# Design review: a nanobody against an Algimonas MmcQ/YjbR protein

The target is an MmcQ/YjbR family DNA-binding protein from Algimonas. Its site is a largely helical surface with adjoining loops, where hydrophobic side chains lie beside charged ones.

Target sequence: MSVNTTTSDAHVHTVAIALTSAFMTEQWMGSHVYKVGDAERFKMFAILSPGQSKLTLKTASPDIADLLIQAGVAERNAHLPRGGWVALKLDLLSPDDVSERLTASHALVAATLPKVIQKKFGLD

Starting nanobody (VHH, 116 residues): QVQLVESGGGLVQPRGSLRLSCAASGFTVSSSPMSWYRQAPGKEREMVSTIAHSSRYKNYSDSVKGRFTISRDNAKNTVYLHMNSLKPEDTAVYYCNAVNFHSFPWGQGTQVTVSS

Predicted starting complex, target first:
Amino acid sequence: MSVNTTTSDAHVHTVAIALTSAFMTEQWMGSHVYKVGDAERFKMFAILSPGQSKLTLKTASPDIADLLIQAGVAERNAHLPRGGWVALKLDLLSPDDVSERLTASHALVAATLPKVIQKKFGLD
Amino acid sequence: QVQLVESGGGLVQPRGSLRLSCAASGFTVSSSPMSWYRQAPGKEREMVSTIAHSSRYKNYSDSVKGRFTISRDNAKNTVYLHMNSLKPEDTAVYYCNAVNFHSFPWGQGTQVTVSS
Repeated sequence: MSVNTTTSDAHVHTVAIALTSAFMTEQWMGSHVYKVGDAERFKMFAILSPGQSKLTLKTASPDIADLLIQAGVAERNAHLPRGGWVALKLDLLSPDDVSERLTASHALVAATLPKVIQKKFGLD
Repeated sequence: QVQLVESGGGLVQPRGSLRLSCAASGFTVSSSPMSWYRQAPGKEREMVSTIAHSSRYKNYSDSVKGRFTISRDNAKNTVYLHMNSLKPEDTAVYYCNAVNFHSFPWGQGTQVTVSS
């Protein structure tokens, strides 16, 4: 059993794009921005900074974000200082752990879309 | 169902040592970061130490650095906090936590009391 497998950018991409109604756009000097919804109505649920081993995503609360940061496995994203967002340090986290956190961020963000959009794409 | 059970606390004299244990069930301790926290009466809970998925990354608060060591035993599905050179200000209830996205499976904690 490998106890030292850490999370790659490719793993993040594969998991994130497989989530319901998820798509990616390249923005902000090459960041991969993962969004839920459609091209007209969407919200970001994750931002991958290629080559920096950092993945920004939404946690369930500012308290959870604070615990991750206190533990040293995440840091604040300066562009998203509130709302329970963190930048996870991918080289400290297992692929399965990151997959669970991506899925949770997607669900949290999808729940804030208009209900019409949620029903249209089966996000409920 | 995830359960984390802390044990190993007790009353010790200053400069004494203790080993705390965090036994997990329903969850593999190597699959996510594991942390120890402590809460003294009238104070906020504070981070003490973290061990990441890679055992090479270990983090300690400044107040315990050099005195405490975190470790993980995958065969026993257990995380330890080895506490040396204990001081009265280390008196607190100690908790372990996996920092799950959906909840914090806080246990009852284990009391450490360092006599003055």

Numbering runs sequentially along each chain and follows no antibody scheme. All structures and outcomes here are computed predictions, plausible but unverified by measurement.

At the start, the binder's CDR1 sets Pro33 against target Val73 and Leu93. In CDR2, Thr50 meets target Ala71, while His53 and Tyr57 engage the target loops around Leu92 and Gly72. Framework Tyr37 and Met47 rest on target Leu67 and Gln70. In CDR3, Val99 covers target Leu67 and Leu68, and Phe101 reaches target Ala104. Each candidate is made from, and compared with, the baseline: the best design so far.

## Candidate 1

Ala98→Thr/Phe101→Trp against the baseline is a predicted tie, so the starting design stays. Neither residue at CDR3 position 98 makes steady contact with the target. The larger ring at 101 keeps target Ala104 and adds Glu100 and Arg101, without apparent benefit.

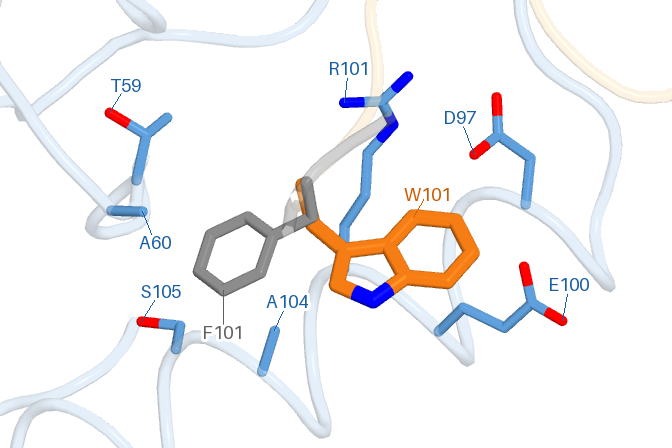
Phe101→Trp, with the old side chain in gray, the new one in orange and target residues, including Glu100, Arg101 and Ala104, in blue. Only one of the repeated predictions is pictured each time, with dashes for its possible hydrogen bonds; some don't hold up in repeat predictions, and the text doesn't count them.

## Candidate 2

Ser35→Ile in CDR1 is predicted to disfavor binding and is set aside. Serine only grazes target Ala71, whereas isoleucine packs against it. The added contact does not explain the loss, though a branched side chain may fit poorly here.

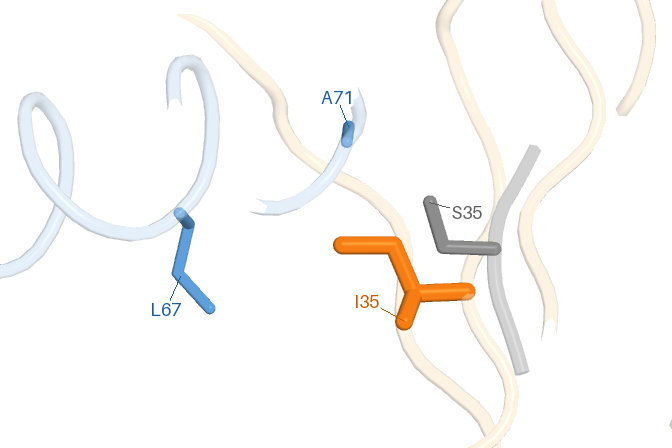
Ser35→Ile beside target Leu67 and Ala71.

## Candidate 3

For Asn100→Trp, the predicted outcome is a large loss of affinity. This CDR3 asparagine just brushes target Ile64, and with tryptophan the binder has no reliable placement on the target. The position may lack room for an indole.

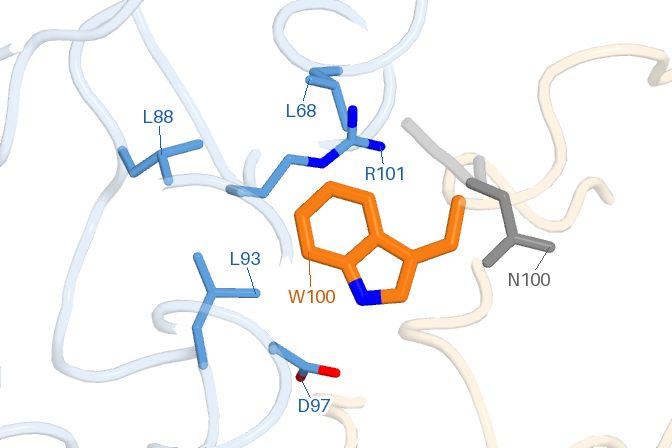
Asn100→Trp with target Leu68, Asp97 and Arg101.

## Candidate 4

The computed verdict on Tyr57→Arg is sharply reduced binding. The CDR2 tyrosine lies against target Leu92 and hydrogen-bonds to the backbone of target Gly72. Arginine yields no dependable complex, suggesting that a flexible, charged chain is a poor substitute for the phenol ring.

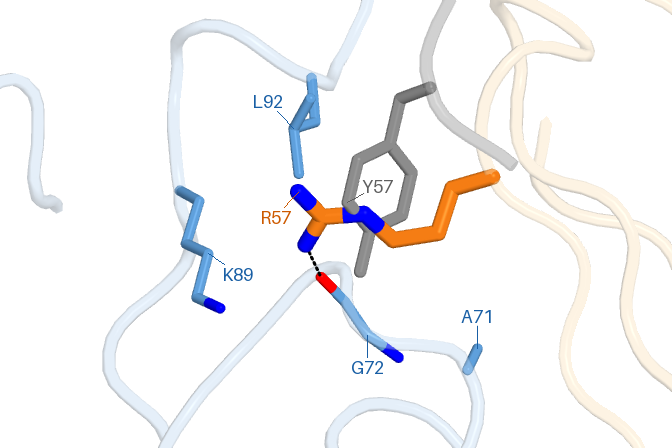
Tyr57→Arg near target Gly72, Lys89 and Leu92.

## Candidate 5

Swapping in Thr50→Val/Phe101→Tyr is expected to leave a weaker binder. The original residues contact target Ala71 and Ala104, respectively, but the candidate's binding geometry is uncertain. CDR2 loses a hydroxyl as CDR3 gains one, and their effects cannot be separated.

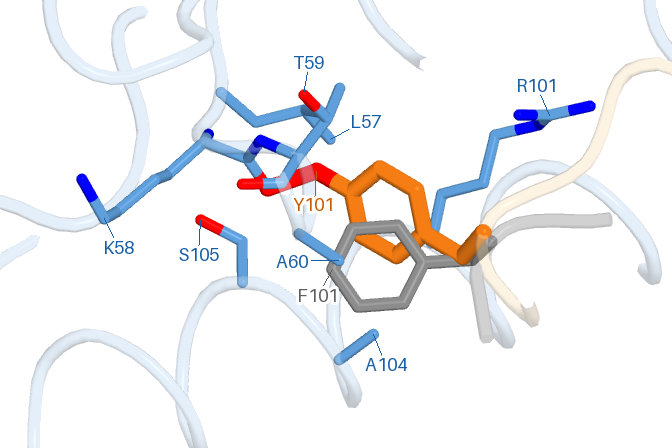
Phe101→Tyr with target Arg101, Ala104 and Ser105.

## Candidate 6

Ser31→Phe/Val99→Leu against the baseline gives the candidate the predicted advantage. In CDR1, serine only skims target Ser94 and Asp97. Phenylalanine lies along target Asp96, Asp97 and Glu100, and its backbone hydrogen-bonds to target Ser94.

In CDR3, leucine preserves valine's packing on target Leu67 and Leu68 and its backbone hydrogen bond to target Arg101. Framework Trp106 now also meets target Leu67. Fuller surface coverage plausibly helps, though neither mutation can be credited alone. Both enter the baseline.

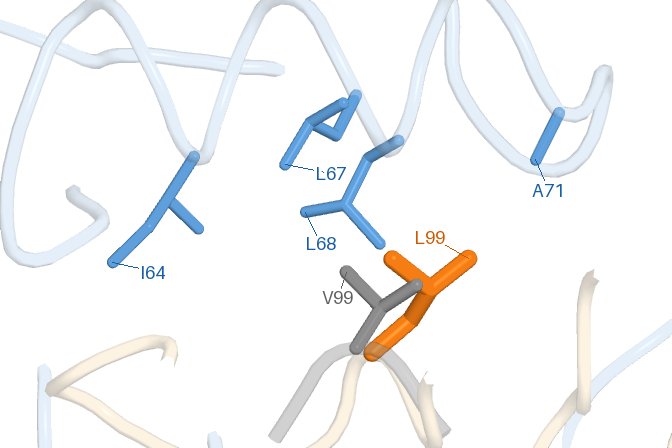
Val99→Leu among target Ile64, Leu67 and Leu68.

## Candidate 7

Pro33→Ile in CDR1 disfavors binding in the model. Isoleucine touches target Val73 and Leu93 as proline does, but binder Thr50 loses a hydrogen bond to the backbone of target Ala71. In this baseline, proline's rigid ring may help hold nearby contacts in place.

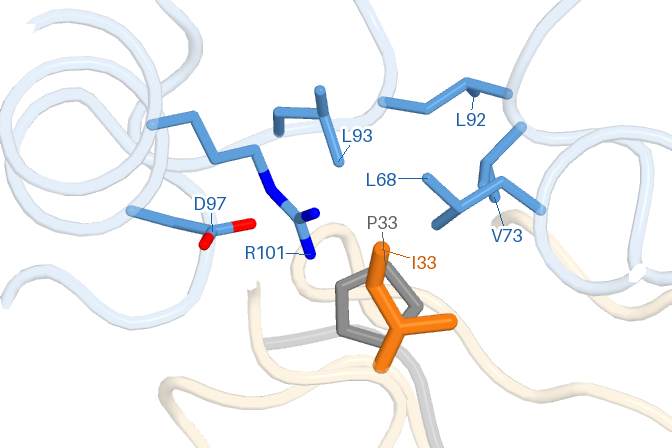
Pro33→Ile beside target Val73 and Leu93.

## Candidate 8

For His53→Tyr/Asn59→Val, the prediction is a steep loss of affinity, with no credible bound arrangement. In the baseline, both CDR2 residues hydrogen-bond to target backbone: histidine at Ser2 and Val3, asparagine at Ala71. Valine's side chain cannot make such bonds and tyrosine places its polar group farther out, so either could be responsible.

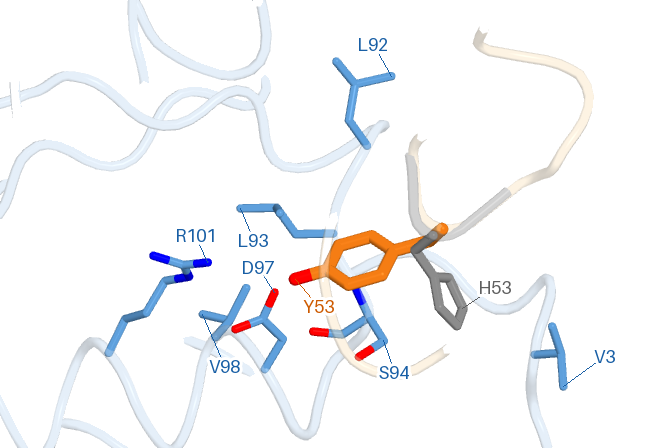
His53→Tyr, overlaid on the baseline pose, with target Val3, Leu92 and Ser94.

## Candidate 9

The modelled verdict on Pro33→Arg/Tyr57→Gly is greatly reduced binding, and the candidate cannot be placed with confidence. Arginine brings charge to a position facing hydrophobic target Val73 and Leu93, while glycine removes the ring that covers target Leu92. Both are plausible liabilities.

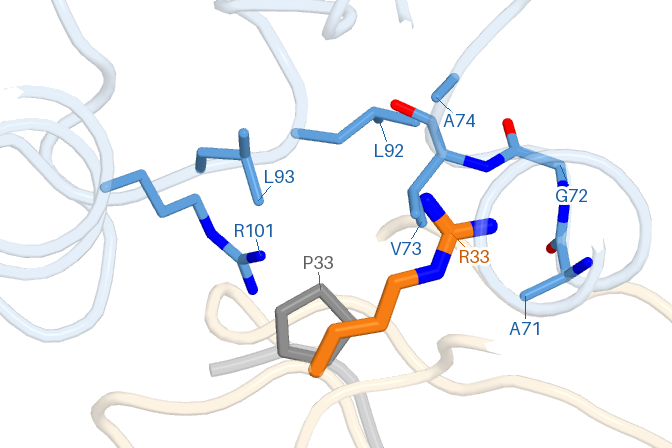
Pro33→Arg, overlaid on the baseline pose, with target Val73 and Leu93.

## Candidate 10

Introducing Ser35→Trp/Tyr57→Leu is expected to leave a much weaker binder, and no trustworthy complex emerges. Tryptophan adds bulk near target Ala71, where isoleucine is already unfavorable. Leucine is hydrophobic but lacks tyrosine's hydroxyl for bonding to target Gly72. Their shares of the loss are unknown.

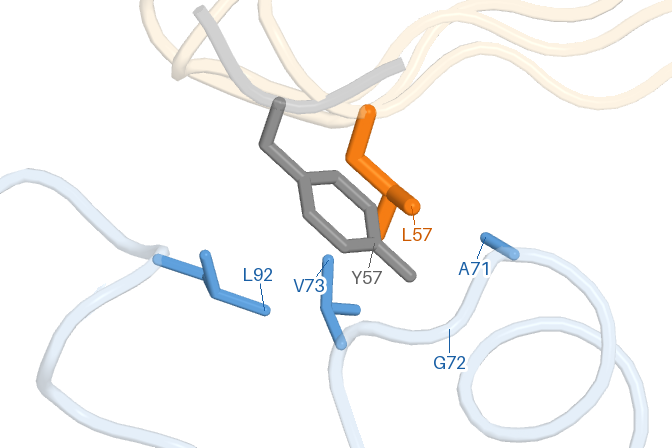
Tyr57→Leu near target Gly72 and Leu92.

## Candidate 11

Between Ser54→Asn and the baseline, the predicted advantage goes to the candidate. This CDR2 serine has no steady target partner, whereas the longer asparagine reaches target Asn4. Binder His53 gains a hydrogen bond to the backbone of target Leu92, and binder Phe101 meets target Arg101, although binder Leu99 loses target Leu68. The benefit may combine direct contact with a small shift across the interface. Asn54 joins the baseline.

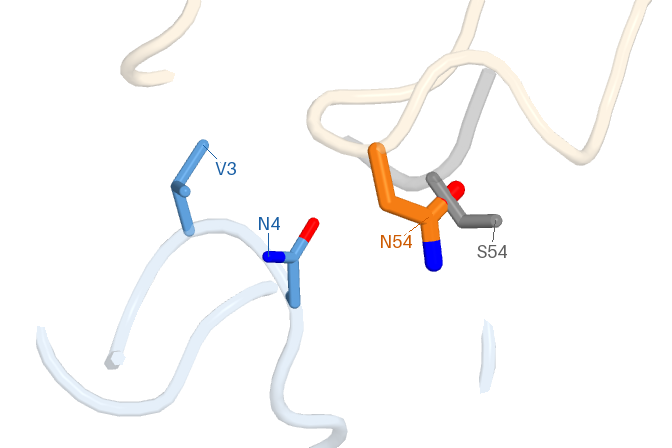
Ser54→Asn beside target Val3 and Asn4.

## Candidate 12

Ala52→Leu/Phe101→Val, in CDR2 and CDR3, is predicted to strongly disfavor binding. Leucine turns a glancing contact with target Leu92 into packing, and valine keeps target Arg101 and Ala104 while adding Glu100. Binder Phe31, however, leaves target Asp96, Asp97 and Glu100. The local gains may come at the expense of CDR1's fit.

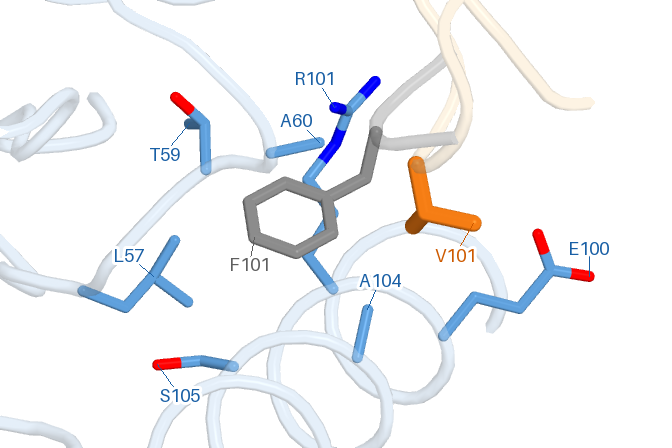
Phe101→Val with target Glu100, Arg101 and Ala104.

## Candidate 13

For Asn54→Asp/Tyr57→Lys, the predicted outcome is a loss of affinity. Position 54 trades packing on target Asn4 for a faint touch on target Thr5. Lysine still reaches target Leu92 but offers no aromatic face. Either new charge in CDR2 could be unfavorable.

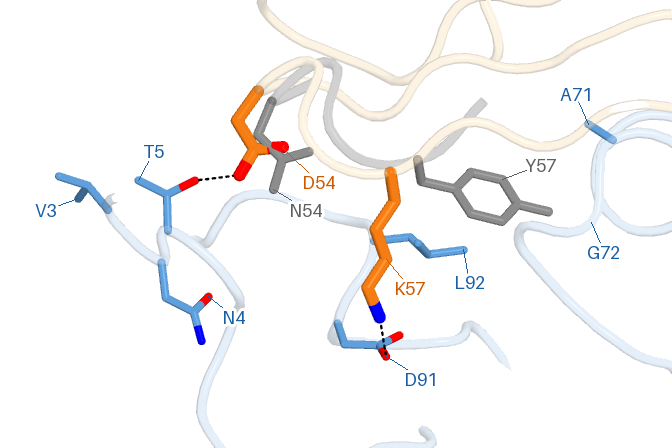
Asn54→Asp/Tyr57→Lys with target Asn4, Thr5 and Leu92.

## Candidate 14

The computed verdict on Pro33→Ile, now in the baseline carrying Asn54, is severely reduced binding. Contact with target Val73 and Leu93 persists, binder Tyr57 gains a hydrogen bond to the backbone of target Ala71, and binder Leu99 regains target Leu68. Yet binder Phe31 loses target Asp96, Asp97 and Glu100, which suggests a disturbance of CDR1 that those gains do not offset.

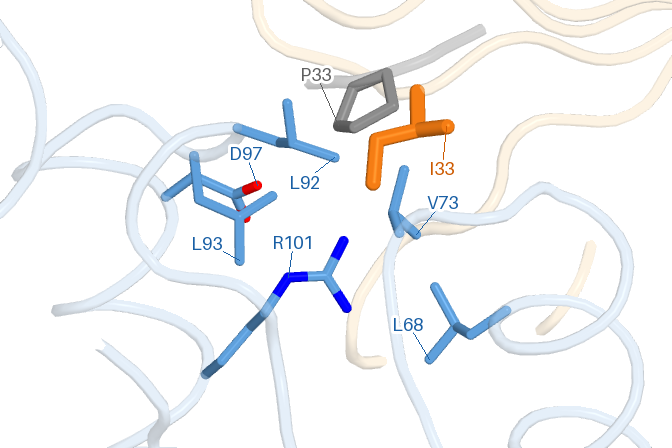
Pro33→Ile with target Val73, Leu93 and Asp97.

## Candidate 15

Swapping in Thr50→Asp/Ser103→Ala is expected to weaken binding greatly, and the bound geometry becomes unreliable. Threonine in CDR2 sits against target Ala71, while serine in CDR3 hardly reaches target Ile64. Burying a carboxylate against alanine is a likely cost, but that mutation is not tested alone.

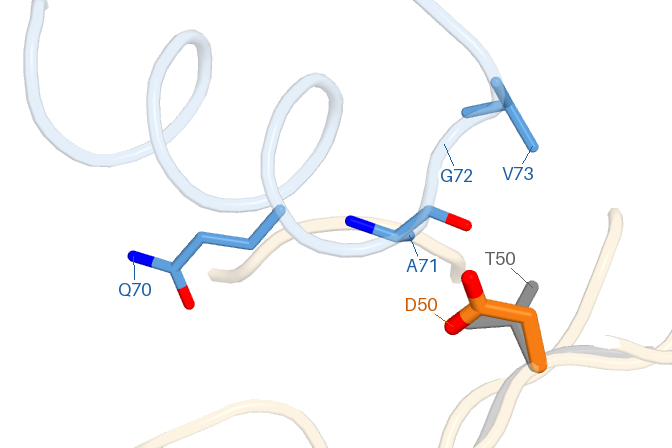
Thr50→Asp, overlaid on the baseline pose, with target Gln70 and Ala71.

## Candidate 16

Ser32→Lys/Phe101→Gly against the baseline gives the candidate the predicted advantage. In CDR1, serine only brushes target Asp97 and Arg101, whereas lysine forms salt bridges with target Asp97 and Glu100. In CDR3, glycine gives up most of the contact with target Arg101 and Ala104.

Binder Phe31 moves off the acidic residues onto target Val3 and makes a backbone hydrogen bond to target Ser94. Framework Met47 gains one to target Gln70. Unlike in candidates 12 and 14, the acidic patch receives a complementary charge as the ring leaves. That probably explains the gain, although glycine may contribute. Both mutations enter the baseline.

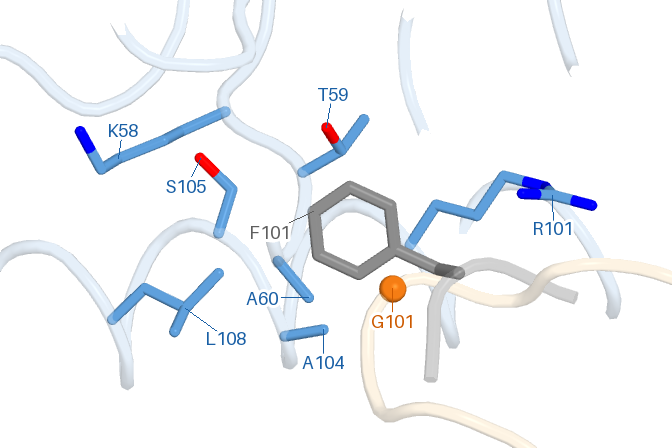
Phe101→Gly near target Arg101 and Ala104.

## Candidate 17

Pro33→Ile, now next to Lys32 in CDR1, has a neutral predicted influence on binding and is not kept. Isoleucine retains target Leu93, adds target Val73 and makes a backbone hydrogen bond to target Asp97. In exchange, binder Lys32 loses its salt bridge to that aspartate, and binder Thr50 and His53 lose hydrogen bonds to target Ala71 and Leu92. Gains and losses appear to cancel.

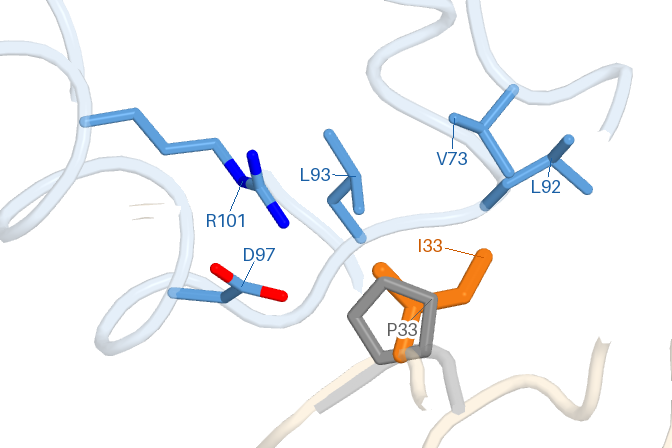
Pro33→Ile among target Val73, Leu93 and Asp97.

## Candidate 18

For Phe31→Asp/Leu99→Met, the prediction is a loss of affinity. Aspartate keeps the backbone hydrogen bond to target Ser94 but no longer packs there or on target Val3, and the nearby acidic patch may repel it. Methionine holds target Leu67, Leu68 and Arg101 but loses Ile64.

Binder Asn59 also loses its hydrogen bond to target Gln70. New contacts from binder Tyr37 and His53 to target Leu67 and Leu92 apparently do not compensate.

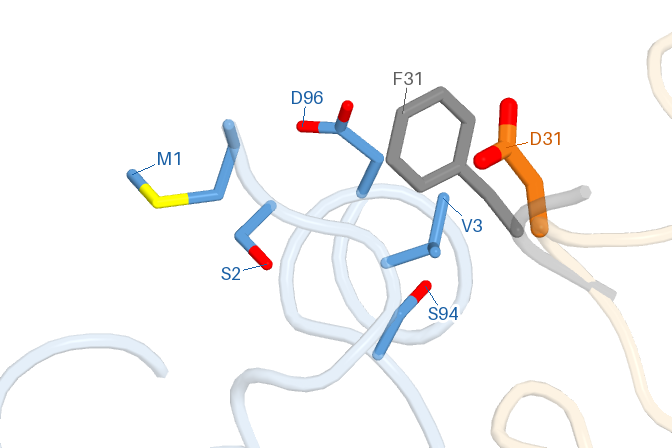
Phe31→Asp with target Val3, Ser94 and Asp96.

## Candidate 19

The modelled verdict on Tyr57→His is greatly reduced binding, so tyrosine stays. Histidine keeps target Leu92 but loses target Gly72, while binder His53 adds packing on target Leu92. The smaller, more polar ring may cover this surface poorly, though so modest a contact change does not fully explain the loss.

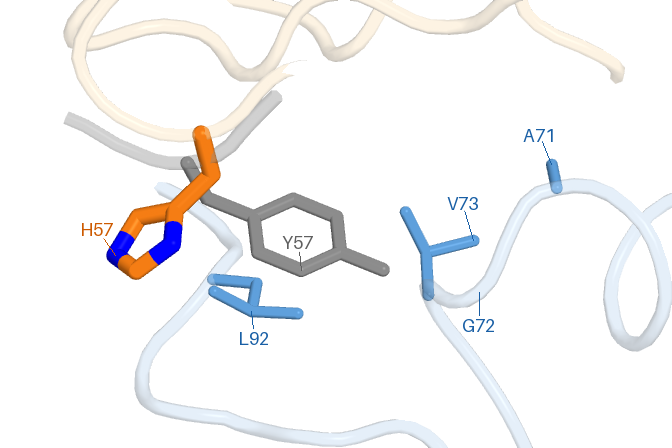
Tyr57→His beside target Gly72 and Leu92.

## The final design

The best design is candidate 16, which carries Ser31→Phe/Ser32→Lys/Ser54→Asn/Val99→Leu/Phe101→Gly. It is predicted to bind far better than the start, and its interface is modelled with confidence.

Final sequence: QVQLVESGGGLVQPRGSLRLSCAASGFTVSFKPMSWYRQAPGKEREMVSTIAHNSRYKNYSDSVKGRFTISRDNAKNTVYLHMNSLKPEDTAVYYCNALNGHSFPWGQGTQVTVSS

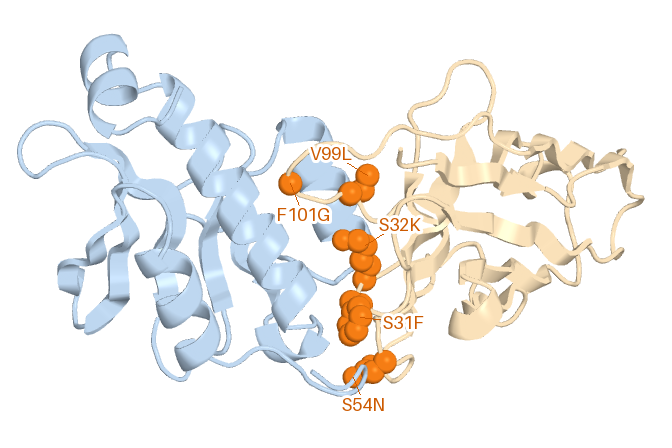
The whole final complex, with the target pale blue, the binder pale orange and side chains that differ from the start as orange spheres.

## What this target wants

The predictions favor hydrophobic cover for the target helix bearing Ile64, Leu67 and Leu68, supplied by binder Leu99, Tyr37 and Trp106. In CDR1 they favor an aromatic residue at 31, against target Val3 and Ser94, and a positive charge at 32, facing target Asp97 and Glu100. The evidence for binder positions 31, 32 and 99 comes from paired mutations. Alongside Lys32, binder position 101 needs no large side chain.

In CDR2, the predictions favor neutral polar residues: Thr50, His53 and Asn59 to hydrogen-bond with target backbone, and Asn54, which helps as a single mutation. Tyrosine is preferred at 57, since every candidate replacing it fares worse. Proline remains the safer choice at binder position 33, where isoleucine ranges from neutral to very costly depending on the baseline.

The predictions argue against bulk at binder positions 35 and 100 and, less directly, against acidic residues at 31, 50 and 54. Extra local packing often brings no predicted gain in affinity, so each new contact should be weighed against what the rest of the interface gives up.